Side-chain changes in a minibinder for an archaeal Toprim domain-containing protein

The starting design is a 79-residue minibinder that rests its third and fourth helices against a Toprim domain-containing protein from Archaea.

Target sequence: MAKRLKFRSRLFEDLSNIVDKLSAESLNGVPIIVEGKRDEEGLRRAGVKGEIIQVKSIRGLRRLFEKRDVKRVILLPDLDSEGERLTKILIQSLEGVVGEIDLSYRKRLMEFKRYGLIEMESLDKLLNRLRPVRR

Starting binder sequence: SEYERRVRAALRREVAELLRLVGLPPELAEVFDIEDPGARNRAAMRVVDLVQEPGGPDAPEVVDRLFEINHEVLDAAEQ

Binder helix 3 lies against target Arg114 and Tyr115, both in a loop, and target Arg129, in a helix. Binder helix 4 shares these partners and also reaches Phe7 and Arg8 near the target's N-terminus. All structures and binding outcomes here are computed predictions, untested by experiment. Each variant changes the best design so far, initially the starting binder, and is compared with it.

Problem: Summarise what D49E does to binding.

Solution: Predicted binding is greatly reduced. Binder Asp49, in helix 3, forms a salt bridge with target Arg129, whereas the glutamate variant cannot be placed reliably on the target. The charge is the same, so the extra methylene group may spoil the geometry of the pair.

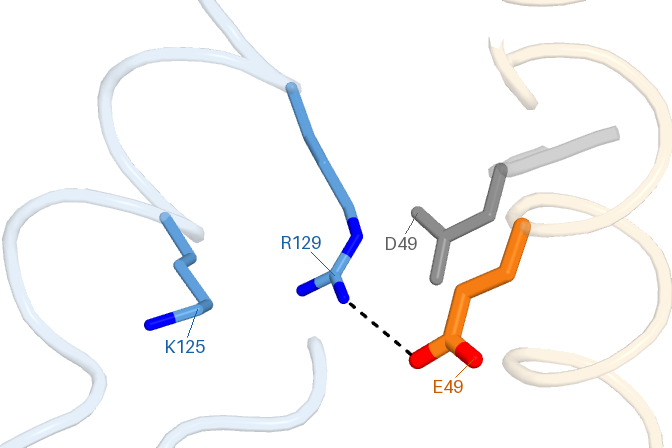
D49E is shown with the old side chain in gray, the new one in orange, and target Lys125 and Arg129 in blue. Only one of the repeated predictions is pictured each time, with dashes for its possible hydrogen bonds; only those that persist from model to model count as bonds in the text.

Problem: Rate V63E as a change to the binder.

Solution: Very harmful, most likely. Binder Val63, in helix 4, rests against target Arg8, and with glutamate no dependable binding arrangement emerges. An acid beside arginine looks attractive, but this spot may need a compact nonpolar group.

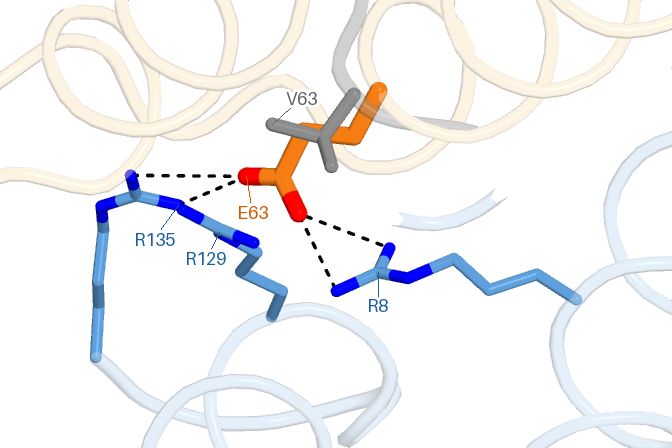
V63E is shown with target Arg8, Arg129 and Arg135.

Problem: What verdict would you give F67I?

Solution: Unfavorable; predicted binding falls steeply. Binder Phe67, in helix 4, nestles among target Arg8, Tyr115, Arg129 and Leu130. Isoleucine leaves the docking uncertain, probably because a smaller, branched side chain cannot span those surfaces as the ring does.

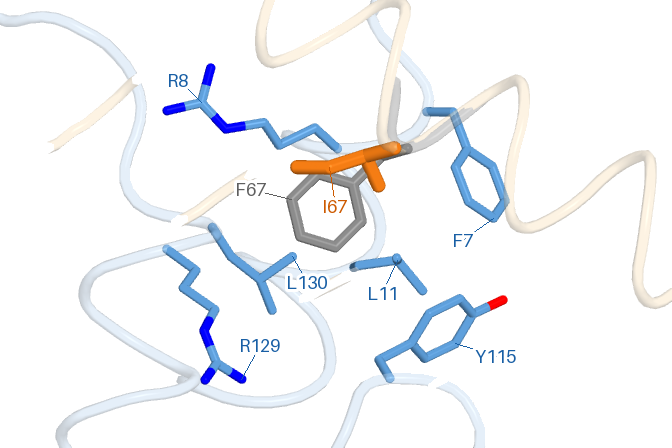
F67I is laid onto the earlier design's pose, with target Phe7, Arg8, Leu11, Tyr115, Arg129 and Leu130.

Problem: Would you keep the H71F variant or drop it?

Solution: Drop it; modelled binding suffers badly. Binder His71, in helix 4, touches target Phe7 and hydrogen-bonds to target Tyr115. Phenylalanine gives no trustworthy complex, perhaps because it brings a larger ring without the nitrogens needed for hydrogen bonding.

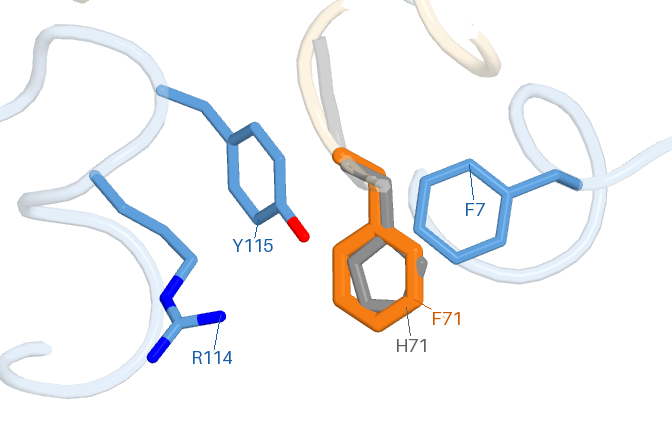
H71F is overlaid on the earlier design's pose, with target Phe7, Arg114 and Tyr115.

Problem: Does the G38D variant bind more tightly or more loosely than the best design so far?

Solution: More tightly, by prediction. Binder Gly38, in helix 3, has no lasting contact with the target, while aspartate forms a salt bridge with target Lys113. The gain plausibly comes from adding a charge pair without giving up an existing side chain. G38D is carried forward.

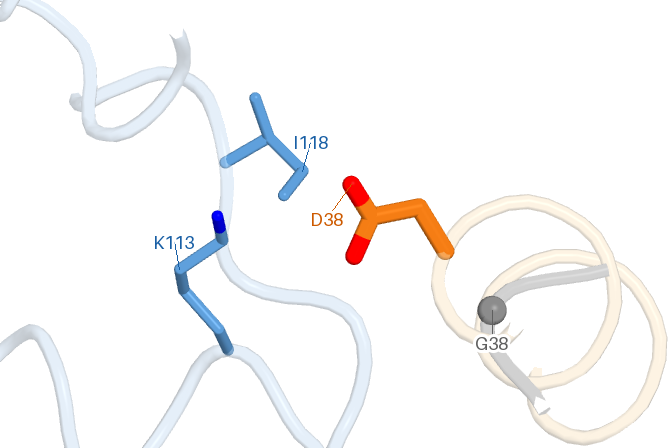
G38D is shown with target Lys113 and Ile118.

Problem: Summarise the consequence of M45S for binding.

Solution: Reduced binding is predicted. Binder Met45, in helix 3, lies against target Tyr115 and Arg129; serine instead hydrogen-bonds to the Tyr115 backbone. Some contacts appear elsewhere, but target Arg114 loses its hydrogen bond with binder Asn41 and its salt bridge with binder Glu78. A small polar group seems a poor substitute for methionine's long nonpolar surface.

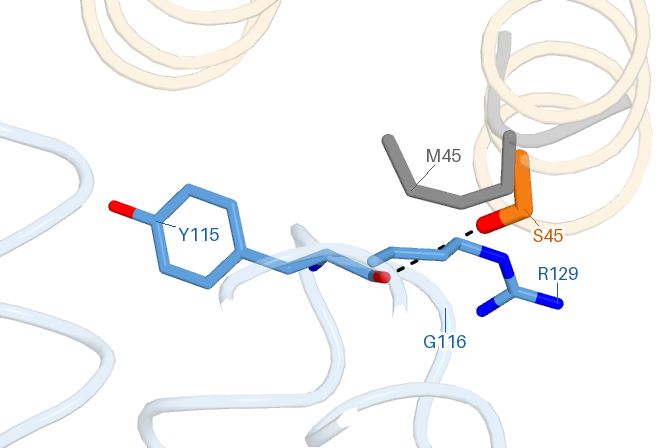
M45S is shown with target Tyr115, Gly116 and Arg129.

Problem: How would you rate D49W?

Solution: Strongly harmful, in the prediction. Tryptophan still touches target Arg129 but cannot make aspartate's salt bridge, and binder Met45, Val48 and Phe67 all lose contact with that arginine. This suggests that binder Asp49 holds it where the others can reach it.

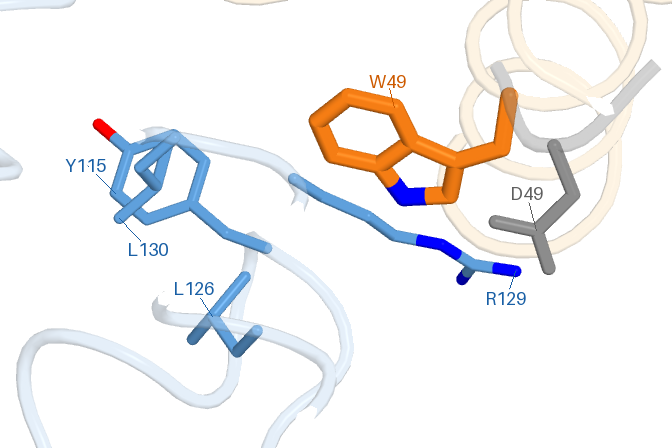
D49W is shown with target Tyr115, Leu126, Arg129 and Leu130.

Problem: What is your verdict on N41E?

Solution: Unfavorable; computed binding goes down. Binder Asn41, in helix 3, touches target Arg114 and hydrogen-bonds to its backbone. Glutamate keeps the contact but loses the bond, possibly because it lacks the amide's hydrogen-bond donor. A new salt bridge from binder Asp75 to that arginine does not appear to compensate.

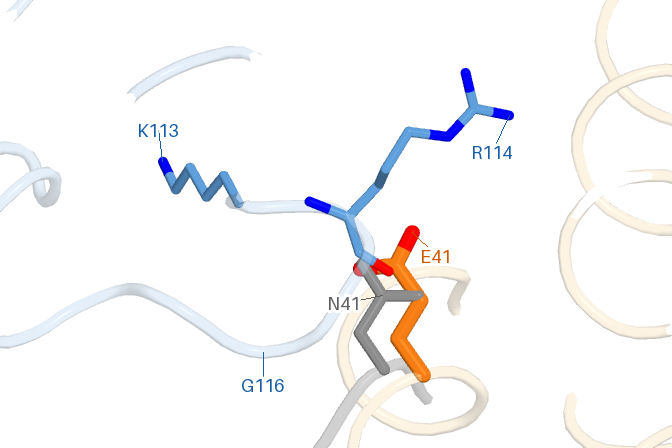
N41E is shown with target Lys113, Arg114 and Gly116.

Problem: Should H71V be kept or dropped?

Solution: Dropped; binding is expected to suffer. Valine touches target Tyr115 but gives up histidine's hydrogen bond to it and its contact with target Phe7. Among other shifts, binder Asp64 loses a salt bridge with target Lys6. Together with H71F, this suggests that the position benefits from a ring that can also hydrogen-bond.

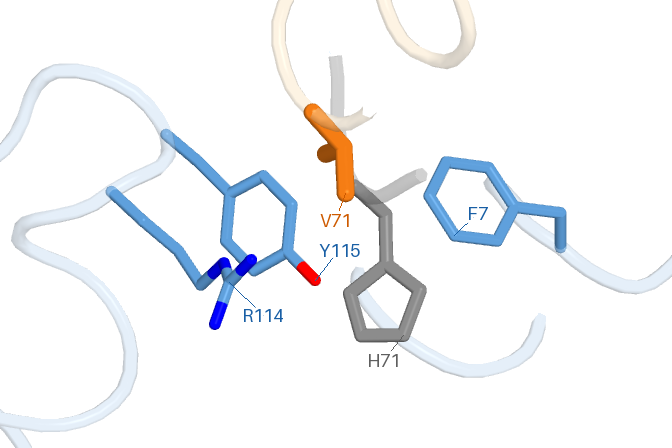
H71V is shown with target Phe7, Arg114 and Tyr115.

Problem: Would you expect tighter or looser binding from Q52D?

Solution: Much looser, as modelled. Binder Gln52, in helix 3, hydrogen-bonds to the backbone of target Arg129, and the aspartate variant finds no convincing placement. Being shorter and lacking a donor, aspartate probably cannot preserve that link.

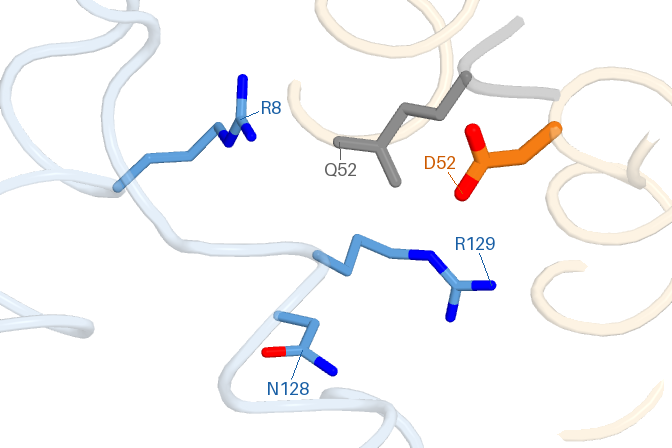
Q52D is shown with target Arg8, Asn128 and Arg129.

Problem: Sum up the effect of D49F on binding.

Solution: Predicted binding is reduced. Phenylalanine lies against target Arg129 in place of the salt bridge, and binder Met45, Val48 and Phe67 again lose touch with that arginine. The penalty is smaller than with tryptophan, a difference the contacts do not explain.

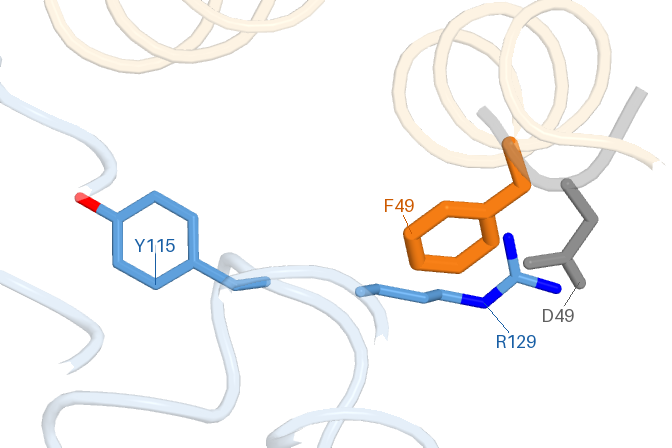
D49F is shown with target Tyr115 and Arg129.

Problem: Rate D64F for its effect on binding.

Solution: Severely harmful, most likely. In the best design so far, binder Asp64 in helix 4 forms salt bridges with target Lys6 and Arg8. With phenylalanine the complex is poorly defined, presumably because a bulky neutral ring cannot balance these positive charges.

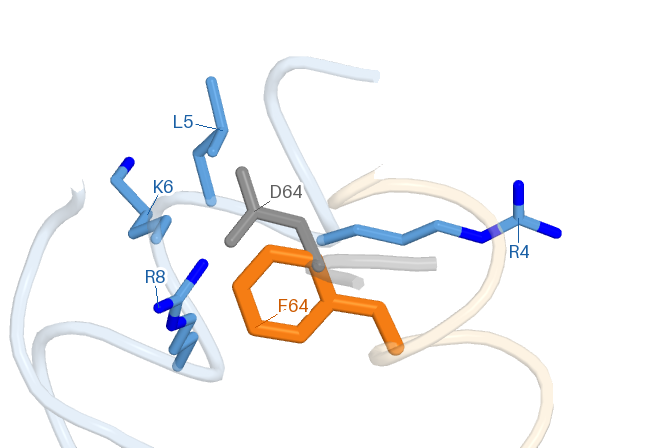
D64F is shown with target Arg4, Leu5, Lys6 and Arg8.

Problem: What verdict does L74A deserve?

Solution: Favorable; predicted binding rises sharply. Leucine and alanine at this helix 4 position both touch target Arg114. Binder Asp38 gains contact with target Ile118, binder Phe67 reaches target Leu126, and binder His71 hydrogen-bonds to target Arg114, although binder Asn41 loses its bond to that residue's backbone. Removing bulk may let the two surfaces settle together more closely. L74A is carried forward with G38D.

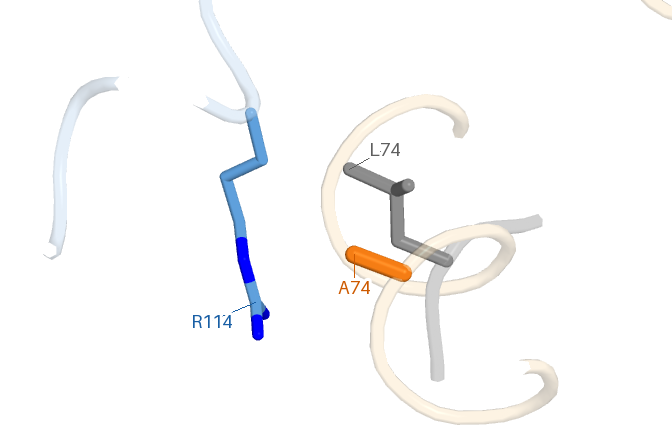
L74A is shown with target Arg114.

Problem: Would you keep or drop V48E?

Solution: Drop it; computed binding suffers greatly. Binder Val48, in helix 3, sits against target Arg129, and glutamate leaves the binder without a reliable position on the target. That arginine already pairs with binder Asp49, so a second acid may crowd like charges together while removing nonpolar support.

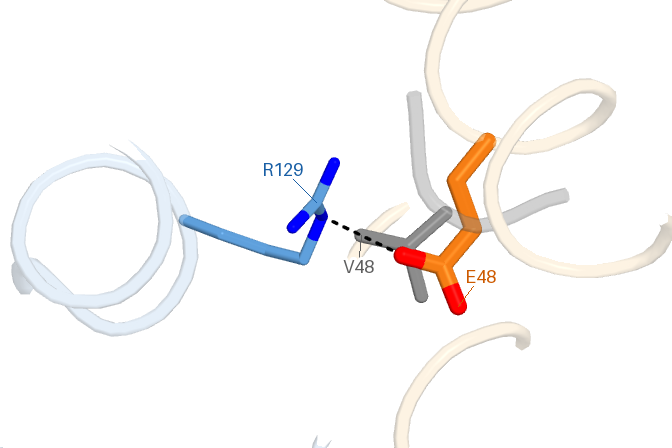
V48E is shown with target Arg129.

Problem: Could you say whether the N70Q variant binds more tightly or more loosely than the best design so far?

Solution: More tightly, according to the prediction. Asparagine and glutamine at this helix 4 position both hydrogen-bond to the backbone of target Arg114 and touch target Tyr115. Elsewhere, binder Asp64 and Asp75 lose salt bridges to target Lys6 and Arg114 respectively, binder His71 loses its bond to target Tyr115, and binder Arg65 approaches the like-charged target Arg4. These contacts do not explain the gain. N70Q is carried forward with G38D/L74A.

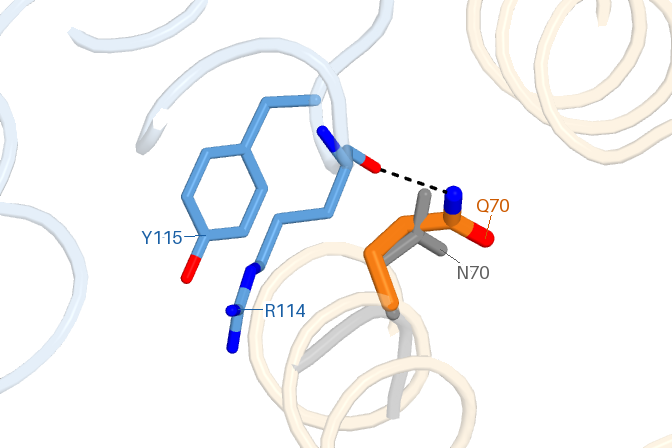
N70Q is shown with target Arg114 and Tyr115.

Problem: Summarise how Q70R affects binding.

Solution: Modelled binding is reduced. Arginine retains glutamine's contacts with target Arg114 and Tyr115, binder His71 regains its bond to that tyrosine, and binder Arg65 is no longer close to target Arg4. The contacts give no clear cause, though added positive charge beside a basic loop may be costly.

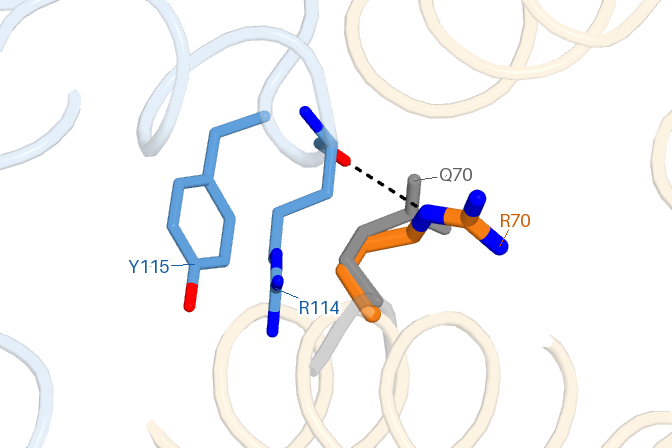
Q70R is shown with target Arg114 and Tyr115.

The best design overall is G38D/N70Q/L74A. Its interface is modelled with confidence, and it is predicted to bind far better than the starting design.

Final binder sequence: SEYERRVRAALRREVAELLRLVGLPPELAEVFDIEDPDARNRAAMRVVDLVQEPGGPDAPEVVDRLFEIQHEVADAAEQ

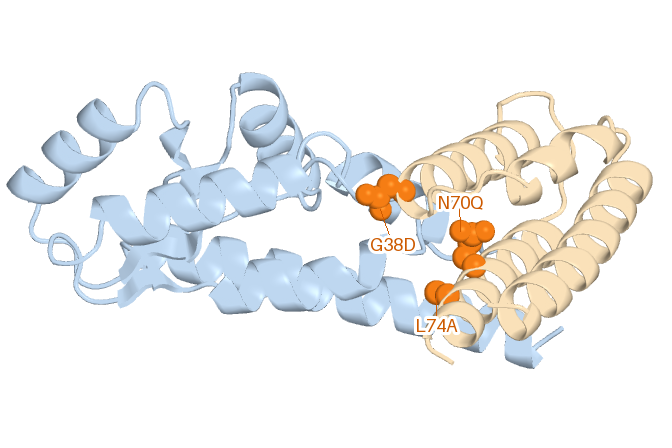
The whole final complex is shown with the target in pale blue, the binder in pale orange, and the G38D/N70Q/L74A side chains as orange spheres.

Against this arginine- and lysine-rich surface, the predictions favor short, well-placed acids: binder Asp38 for target Lys113, Asp49 for target Arg129 and Asp64 for target Arg8. They also favor nonpolar support, with binder Met45, Val48, Val63 and the Phe67 ring covering the patch around target Arg8, Tyr115 and Arg129. Neutral amides at binder positions 41, 52 and 70 suit the target's backbone, with glutamine preferred at 70. Near target Arg114, the preferred binder residues are a hydrogen-bonding histidine at 71 and a small alanine at 74.

The predictions argue against adding acids merely because the target is basic, since those tried at binder positions 41, 48, 52 and 63 all fare worse. In the binder, they also disfavor lengthening Asp49, replacing Asp49 or Asp64 with an aromatic residue, shrinking Met45 or Phe67, making position 71 nonpolar, and placing arginine at 70.